The target is a eukaryotic BAH domain-containing protein.

Target sequence: MNYPPGKIILLDEFEDNPEKWIGDYFRVVGKLIYYNMSKNLAVIEQHVKYTTDKGKQRDGQLHDNIRTRKCFLIVDTKLVEDEPYIEDKNVEFLGLLINDNIYDSKFYQLPQKIKEMITADIQRTRFPLLEARTFRTVDFMDMDFYQYVVNIRNKCEQEE

Starting minibinder: MNLKELKELLFEILDMLGEISFKEVGERMIAAVEKVLRENKELTGKERRKLREIIEVLNKLIEKHENGEVGISSDAFELLIKAIL

Backbone model:
Amino acid sequence: MNYPPGKIILLDEFEDNPEKWIGDYFRVVGKLIYYNMSKNLAVIEQHVKYTTDKGKQRDGQLHDNIRTRKCFLIVDTKLVEDEPYIEDKNVEFLGLLINDNIYDSKFYQLPQKIKEMITADIQRTRFPLLEARTFRTVDFMDMDFYQYVVNIRNKCEQEE
Amino acid sequence: MNLKELKELLFEILDMLGEISFKEVGERMIAAVEKVLRENKELTGKERRKLREIIEVLNKLIEKHENGEVGISSDAFELLIKAIL
Repeated sequence: MNYPPGKIILLDEFEDNPEKWIGDYFRVVGKLIYYNMSKNLAVIEQHVKYTTDKGKQRDGQLHDNIRTRKCFLIVDTKLVEDEPYIEDKNVEFLGLLINDNIYDSKFYQLPQKIKEMITADIQRTRFPLLEARTFRTVDFMDMDFYQYVVNIRNKCEQEE
Repeated sequence: MNLKELKELLFEILDMLGEISFKEVGERMIAAVEKVLRENKELTGKERRKLREIIEVLNKLIEKHENGEVGISSDAFELLIKAIL
């Protein structure tokens, strides 16, 4: 079966705009920090760089202040069970973003330590869930380069 | 050449990796994109910006590879093509 190609996106978009993206397909890459085969759950982490306050630096040039934010995504792996999940490896999922079921929340099925990591910097009651359709490990690329490419694509899409 | 045809050409160039060097793959992709920028007069401003940004990213990717940065592989070219083009 052919899936939509899925928008390549950074996880801060899901955390900042949890309702905006529901119902669309996404392709995401992140470090696998948790996998439980019996629960069909995974969590991936990104370290997302963003800029704050622009101002002059020592050399008199205008420079952005670069900060890093840890972002997380809960992944339902039911349809991608027989894959080589190795924690701390970078993985790619293609999947459908949905709201977590408030009557059977996947967030509350996570170990306490993982729940604490996800909520360390964000207060909310709803956690988007990616229903994965494909999985692969990525041997790859510098996650800073990944983010650089996505940010360029986003800039190109905003300009007319 | 339209952007769909360019995308296909870039993947054909990528398939040559191993036969030609990482740097040469990037350089051939740049040349292909530059040719489209020069010759396709029907590109919108947005499309022209995409192509210019692809050239910038390709140059950066070649630089990173020549500096020996870990994790620079064919997946980087594939990401660039799929994300921007």

Every structure and outcome we discuss is a computed prediction, with no measurement behind it.

## Mutant 1: p.Ala83Trp

It seems that p.Ala83Trp, placed in the starting design, is unfavorable to predicted binding. Ala83, on the binder's helix 4, only grazes target Ile8, Val149 and Arg153. With tryptophan, the binder cannot be placed reliably, perhaps because the ring has too little room. The starting design remains our current lead.

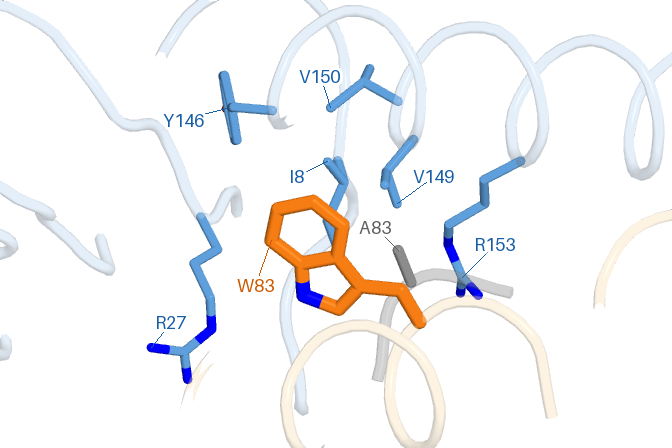
Here is p.Ala83Trp, with the old side chain gray, the new one orange, and target residues including Ile8, Val149 and Arg153 blue. Throughout, dashed lines are the polar contacts of just the one model drawn; only those that persist from model to model count as bonds in the text.

## Mutant 2: p.Ile84Phe

For p.Ile84Phe, the predicted affinity flag points up. On helix 4, both side chains rest against target Val149, Ile152 and Arg153, but the larger ring probably covers this mostly nonpolar patch more fully. Binder Lys50 loses its contact with target Cys156. We carry Phe84 forward.

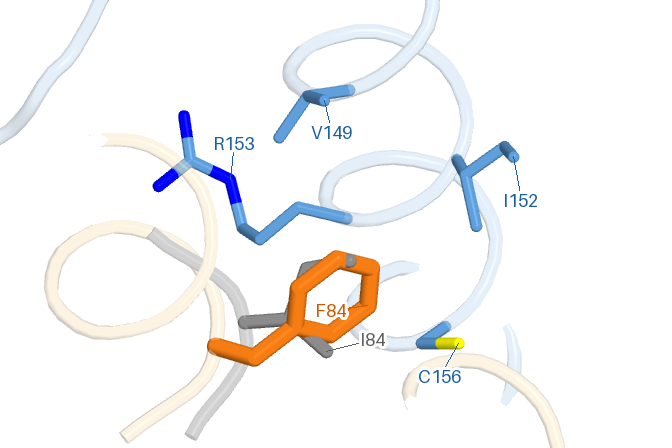
We see p.Ile84Phe beside target Val149, Ile152, Arg153 and Cys156.

## Mutant 3: p.Leu79Lys

With p.Leu79Lys, predicted affinity is greatly diminished versus the current lead. Leu79, on helix 4, nestles among target Ile8, Met141, Phe145, Tyr146 and Val149. Lysine leaves the binding arrangement uncertain, plausibly because burying a charge in that hydrophobic cluster is costly. We keep leucine.

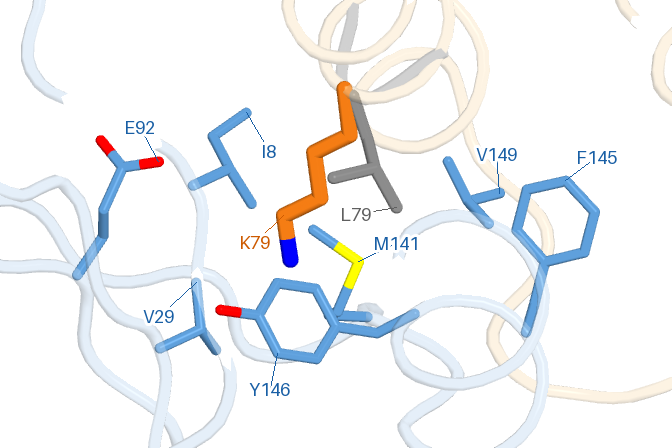
The p.Leu79Lys mutant is laid onto the earlier design's pose, with target residues including Ile8, Met141, Phe145, Tyr146 and Val149.

## Mutant 4: p.Leu61His

In the current lead, p.Leu61His appears unfavorable to modelled binding. Leu61 reaches from the binder's helix 3 to target Phe145. Histidine gives no dependable complex, and its polar ring may be a poorer partner for phenylalanine. Leu61 stays.

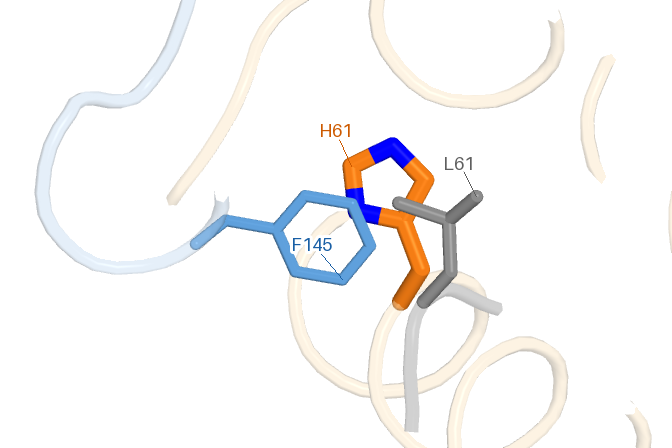
This view shows p.Leu61His with target Phe145.

## Mutant 5: p.Leu61Lys

The predicted affinity flag for p.Leu61Lys points sharply down. Where leucine lies against target Phe145, we again have no trustworthy contacts for its replacement. Together, the two mutants suggest that this site dislikes polarity, and a full charge even more. The current lead stands.

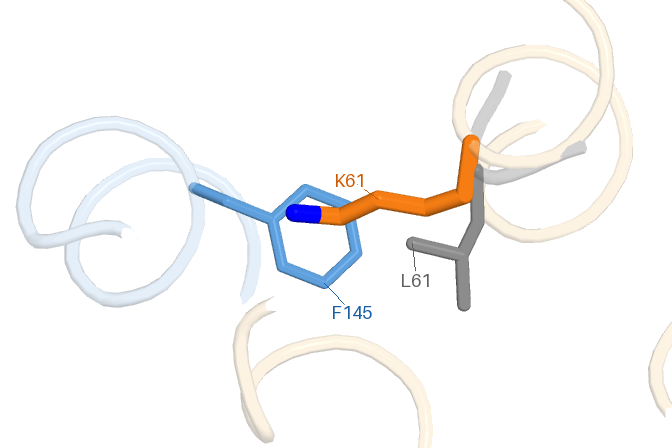
The p.Leu61Lys mutant is overlaid on the earlier design's pose beside target Phe145.

## Mutant 6: p.Phe84Gly

After p.Phe84Gly, expected affinity falls far below that of the current lead. Glycine removes the ring covering target Val149, Ile152 and Arg153, and no clear binding position emerges. Lost packing is a likely cause, and glycine's flexibility may also loosen helix 4. We retain Phe84.

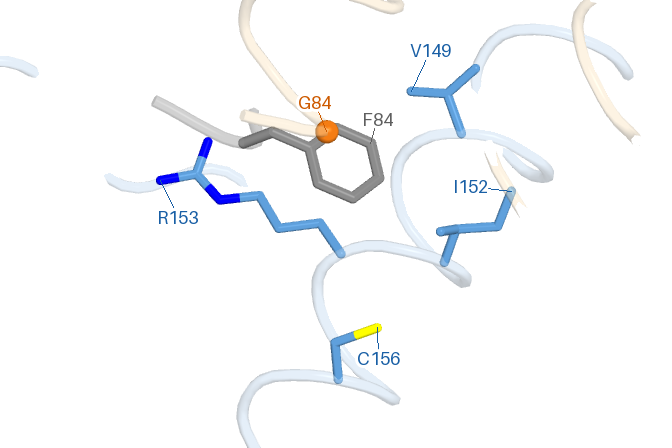
Here p.Phe84Gly appears with target Val149, Ile152, Arg153 and Cys156.

## Mutant 7: p.Leu80Val

It seems that p.Leu80Val is favorable to predicted binding. On helix 4, Leu80 only brushes target Val149, whereas valine settles against target Phe145. Binder Val57 also gains target Ile152, while binder Phe84 loses target Val149. The shorter side chain may let the helices seat more comfortably. Val80 joins the current lead.

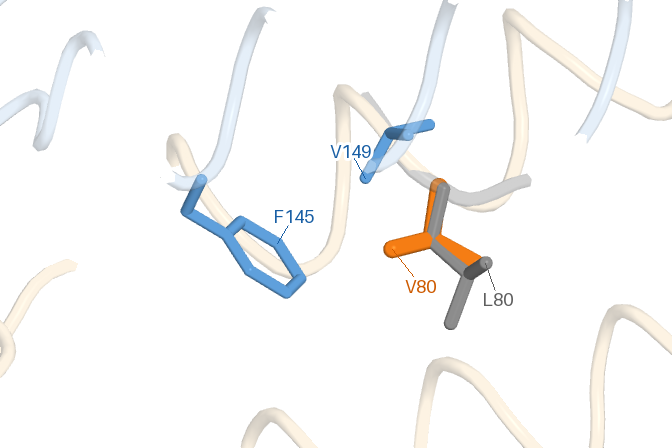
We see p.Leu80Val with target Phe145 and Val149.

## Mutant 8: p.Glu53Phe/p.Leu79Met

For p.Glu53Phe/p.Leu79Met, computed affinity is about flat. On helix 3, Phe53 keeps glutamate's contacts with target Ile152 and Cys156 and adds Lys155. Binder Met79 trades target Ile8 for Met141 while holding Phe145, Tyr146 and Val149. Elsewhere, binder Glu56 gains a hydrogen bond to target Tyr148, and binder Lys60 meets target Phe145. Added contacts, then, need not mean a better design, and we adopt neither substitution.

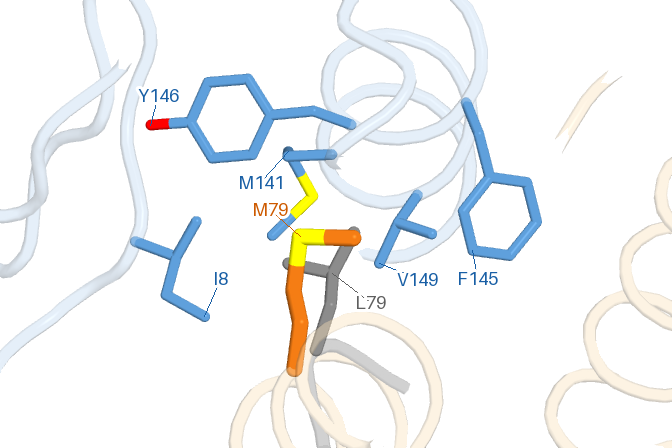
This view shows p.Leu79Met among target Ile8, Met141, Phe145, Tyr146 and Val149.

## Mutant 9: p.Phe84Glu

With p.Phe84Glu, predicted affinity is severely diminished. In the current lead, the ring lies on target Ile152 and Arg153. You might expect glutamate to pair with that arginine, but no reliable complex results. As with glycine, the missing nonpolar bulk probably matters most. Phe84 stays.

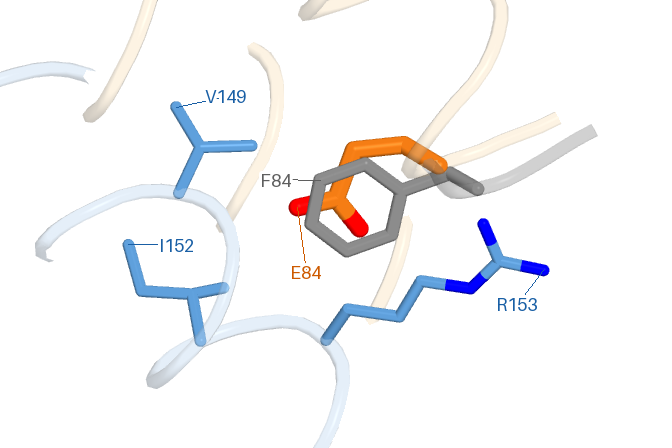
Here is p.Phe84Glu beside target Val149, Ile152 and Arg153.

## Mutant 10: p.Lys82Asn/p.Ala83Ser

The pair p.Lys82Asn/p.Ala83Ser seems inconsequential for predicted binding. On helix 4, Asn82 removes a positive charge near target Arg27 and just skims target Ile8. Binder Ser83, like alanine, lightly touches target Ile8, Val149 and Arg153. The hydrogen bond from binder Glu56 to target Tyr148 appears here too. With no net benefit, we leave both substitutions behind.

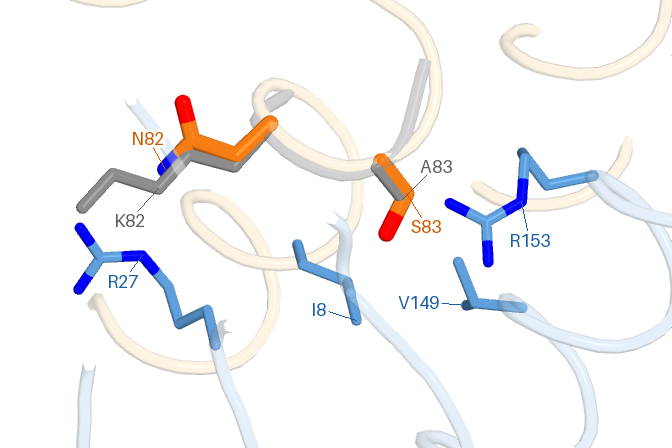
We see p.Lys82Asn/p.Ala83Ser with target Ile8, Arg27, Val149 and Arg153.

## Mutant 11: p.Arg49Lys

The predicted affinity flag for p.Arg49Lys reads roughly flat. On helix 3, Arg49 only grazes target Cys156, Glu159 and Glu160, while lysine lies against Cys156 and forms a salt bridge with Glu159. Meanwhile, binder Lys82 contacts target Arg27 and nears Arg136, so repulsion could offset any gain. We keep Arg49.

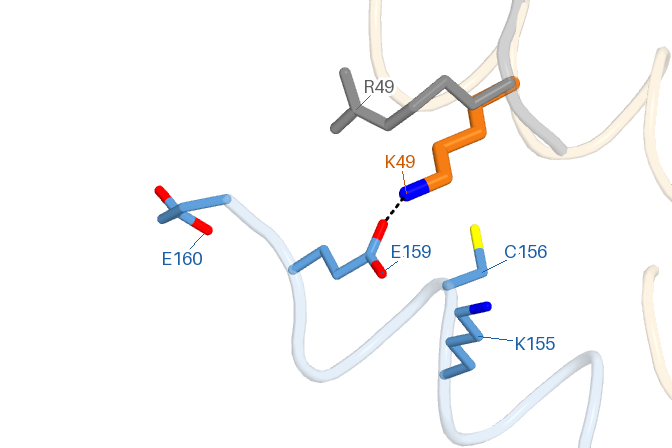
This view shows p.Arg49Lys with target Lys155, Cys156, Glu159 and Glu160.

## Mutant 12: p.Lys46Arg/p.Glu78Pro

After p.Lys46Arg/p.Glu78Pro, modelled affinity is diminished versus the current lead. Arg46, on helix 3, preserves lysine's packing and salt bridge with target Glu160. On helix 4, Pro78 gives up glutamate's salt bridge to target Arg136, although binder Ile72 gains contact with target Asp142. Proline may also distort the helix, but we cannot separate the two substitutions. Neither is kept.

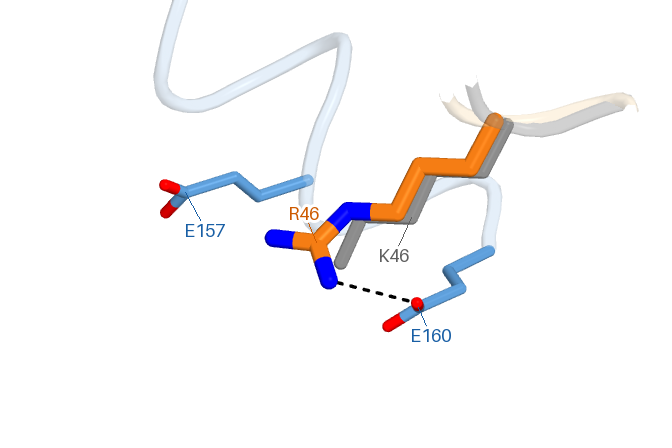
Here is p.Lys46Arg beside target Glu157 and Glu160.

## Mutant 13: p.Ala76Asn

Placed in the current lead, p.Ala76Asn appears favorable to computed binding. Ala76, on helix 4, touches target Phe145. Asparagine keeps that contact, adds target Met141, and hydrogen-bonds to the target backbone at Phe140 and Asp142. Its amide can both donate and accept, which likely suits this loop. Binder Glu56 and Lys60 also engage target Tyr148 and Phe145, respectively, though binder Lys82 nears the like-charged target Arg136. We take Asn76 forward.

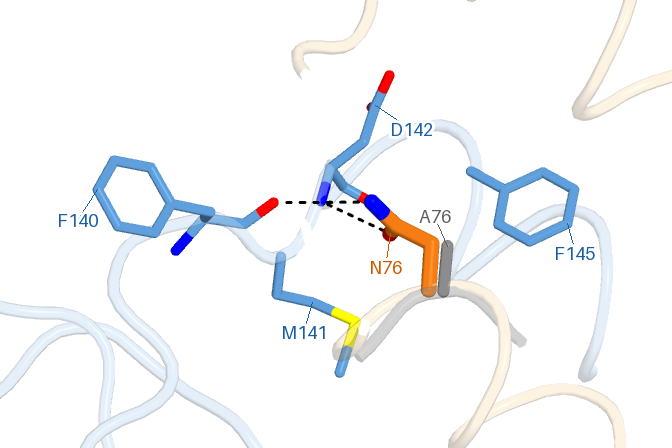
We see p.Ala76Asn with target Phe140, Met141, Asp142 and Phe145.

## Mutant 14: p.Asp75Glu

For p.Asp75Glu, predicted affinity goes up. On helix 4, Asp75 forms a salt bridge with target Arg136, touches Val138 and Met141, and hydrogen-bonds to the Phe140 backbone. Glutamate gives up the bridge, lies against target Val138 and Phe140, and bonds to the backbone of Asp139, Phe140 and Met141. One extra methylene apparently brings the carboxylate within reach of more of the loop. Glu75 enters the current lead.

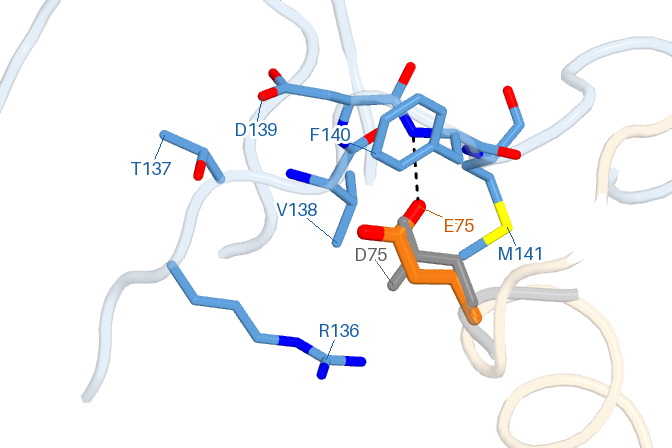
This view shows p.Asp75Glu along target Arg136 through Met141.

## Mutant 15: p.Glu56Asp/p.Glu75Asp

With p.Glu56Asp/p.Glu75Asp, expected affinity is diminished. On helix 3, the shorter Asp56 loses the hydrogen bond to target Tyr148. Binder Asp75 recovers the bridge to target Arg136 but loses the backbone bonds. Binder Val57 also leaves target Tyr148 and Val149, and binder Lys46 loses its bridge to target Glu160. The previous mutant suggests that position 75 contributes, while the share of position 56 is unknown. Both glutamates stay.

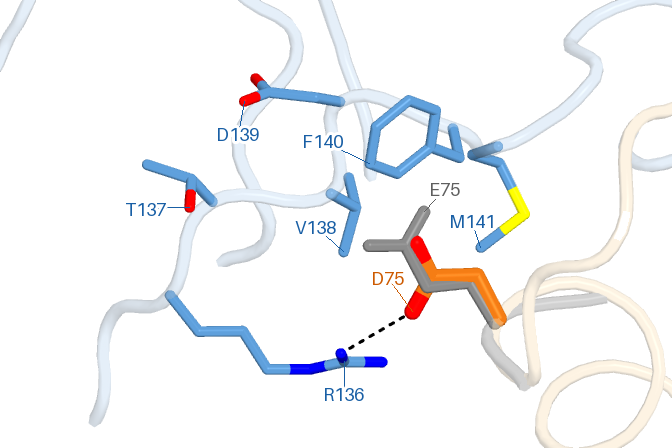
Here p.Glu75Asp appears along target Arg136 through Met141.

## Mutant 16: p.Gly71Pro

It seems that p.Gly71Pro favors predicted binding. Gly71, in the binder loop before helix 4, has no lasting target contact, whereas proline rests on target Phe140. It may also stiffen the loop in a useful shape. Although binder Glu69 now approaches the like-charged target Asp142, Pro71 is carried forward.

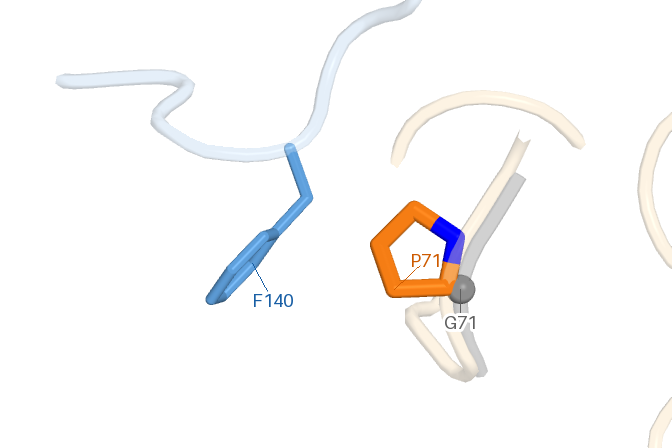
We see p.Gly71Pro beside target Phe140.

## Mutant 17: p.Lys46Leu/p.Glu53Gly

The predicted affinity flag for p.Lys46Leu/p.Glu53Gly points up. On helix 3, position 46 switches from target Glu160 to Glu157. Where binder Glu53 rests on target Ile152, glycine only skims Ile152 and Cys156. New hydrogen bonds join binder Arg49 to the target Cys156 backbone, and the binder Ala83 backbone to target Arg153. The binder may be settling differently, but we cannot credit either substitution alone. We keep both.

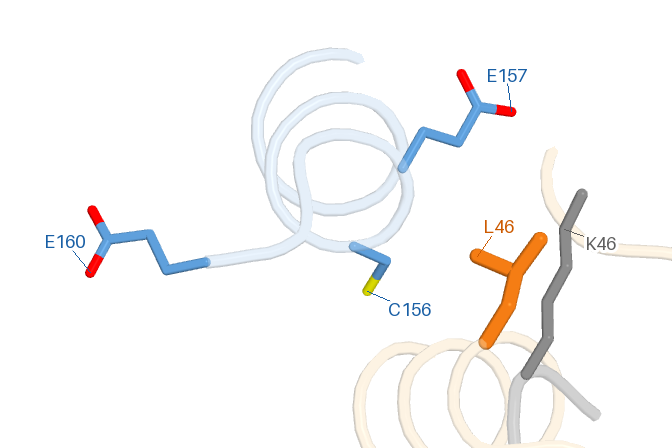
This view shows p.Lys46Leu with target Cys156, Glu157 and Glu160.

## What this target wants

That last mutant is the best of the series, with predicted binding far better than the start. It carries p.Lys46Leu/p.Glu53Gly/p.Gly71Pro/p.Asp75Glu/p.Ala76Asn/p.Leu80Val/p.Ile84Phe.

Final sequence: MNLKELKELLFEILDMLGEISFKEVGERMIAAVEKVLRENKELTGLERRKLRGIIEVLNKLIEKHENGEVPISSENFELVIKAFL

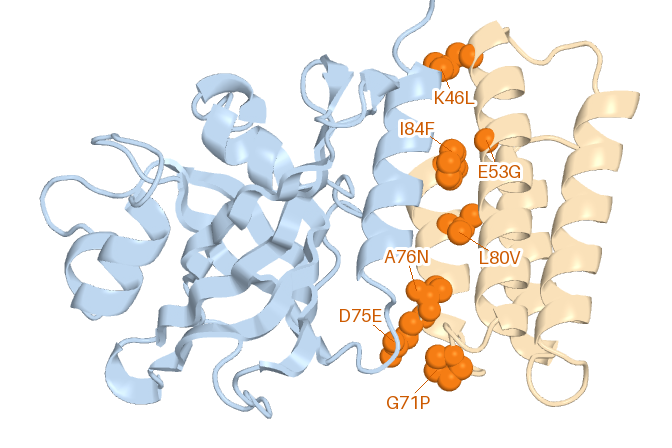
The whole final complex shows the target in pale blue, the binder in pale orange, and side chains that differ from the start as orange spheres.

The predictions favor a nonpolar face against the target helix bearing Phe145, Val149 and Ile152. Binder Val57, Leu61, Leu79, Val80 and Phe84 supply it, and size matters: an aromatic ring is preferred at 84, but compact valine at 80.

At the target loop around Phe140, they favor polar side chains that reach the backbone, namely binder Glu75 and Asn76, with Pro71 packing alongside. Around the rim, binder Arg49, Lys64 and Glu78 pair with target Glu159, Asp142 and Arg136, respectively, and binder Glu56 bonds to target Tyr148, though an added salt bridge does not guarantee a gain.

On the binder, the predictions argue against polar or charged replacements at 61, lysine at 79, glycine or glutamate at 84, tryptophan's bulk at 83, a shorter acid at 75 and, less certainly, proline within helix 4.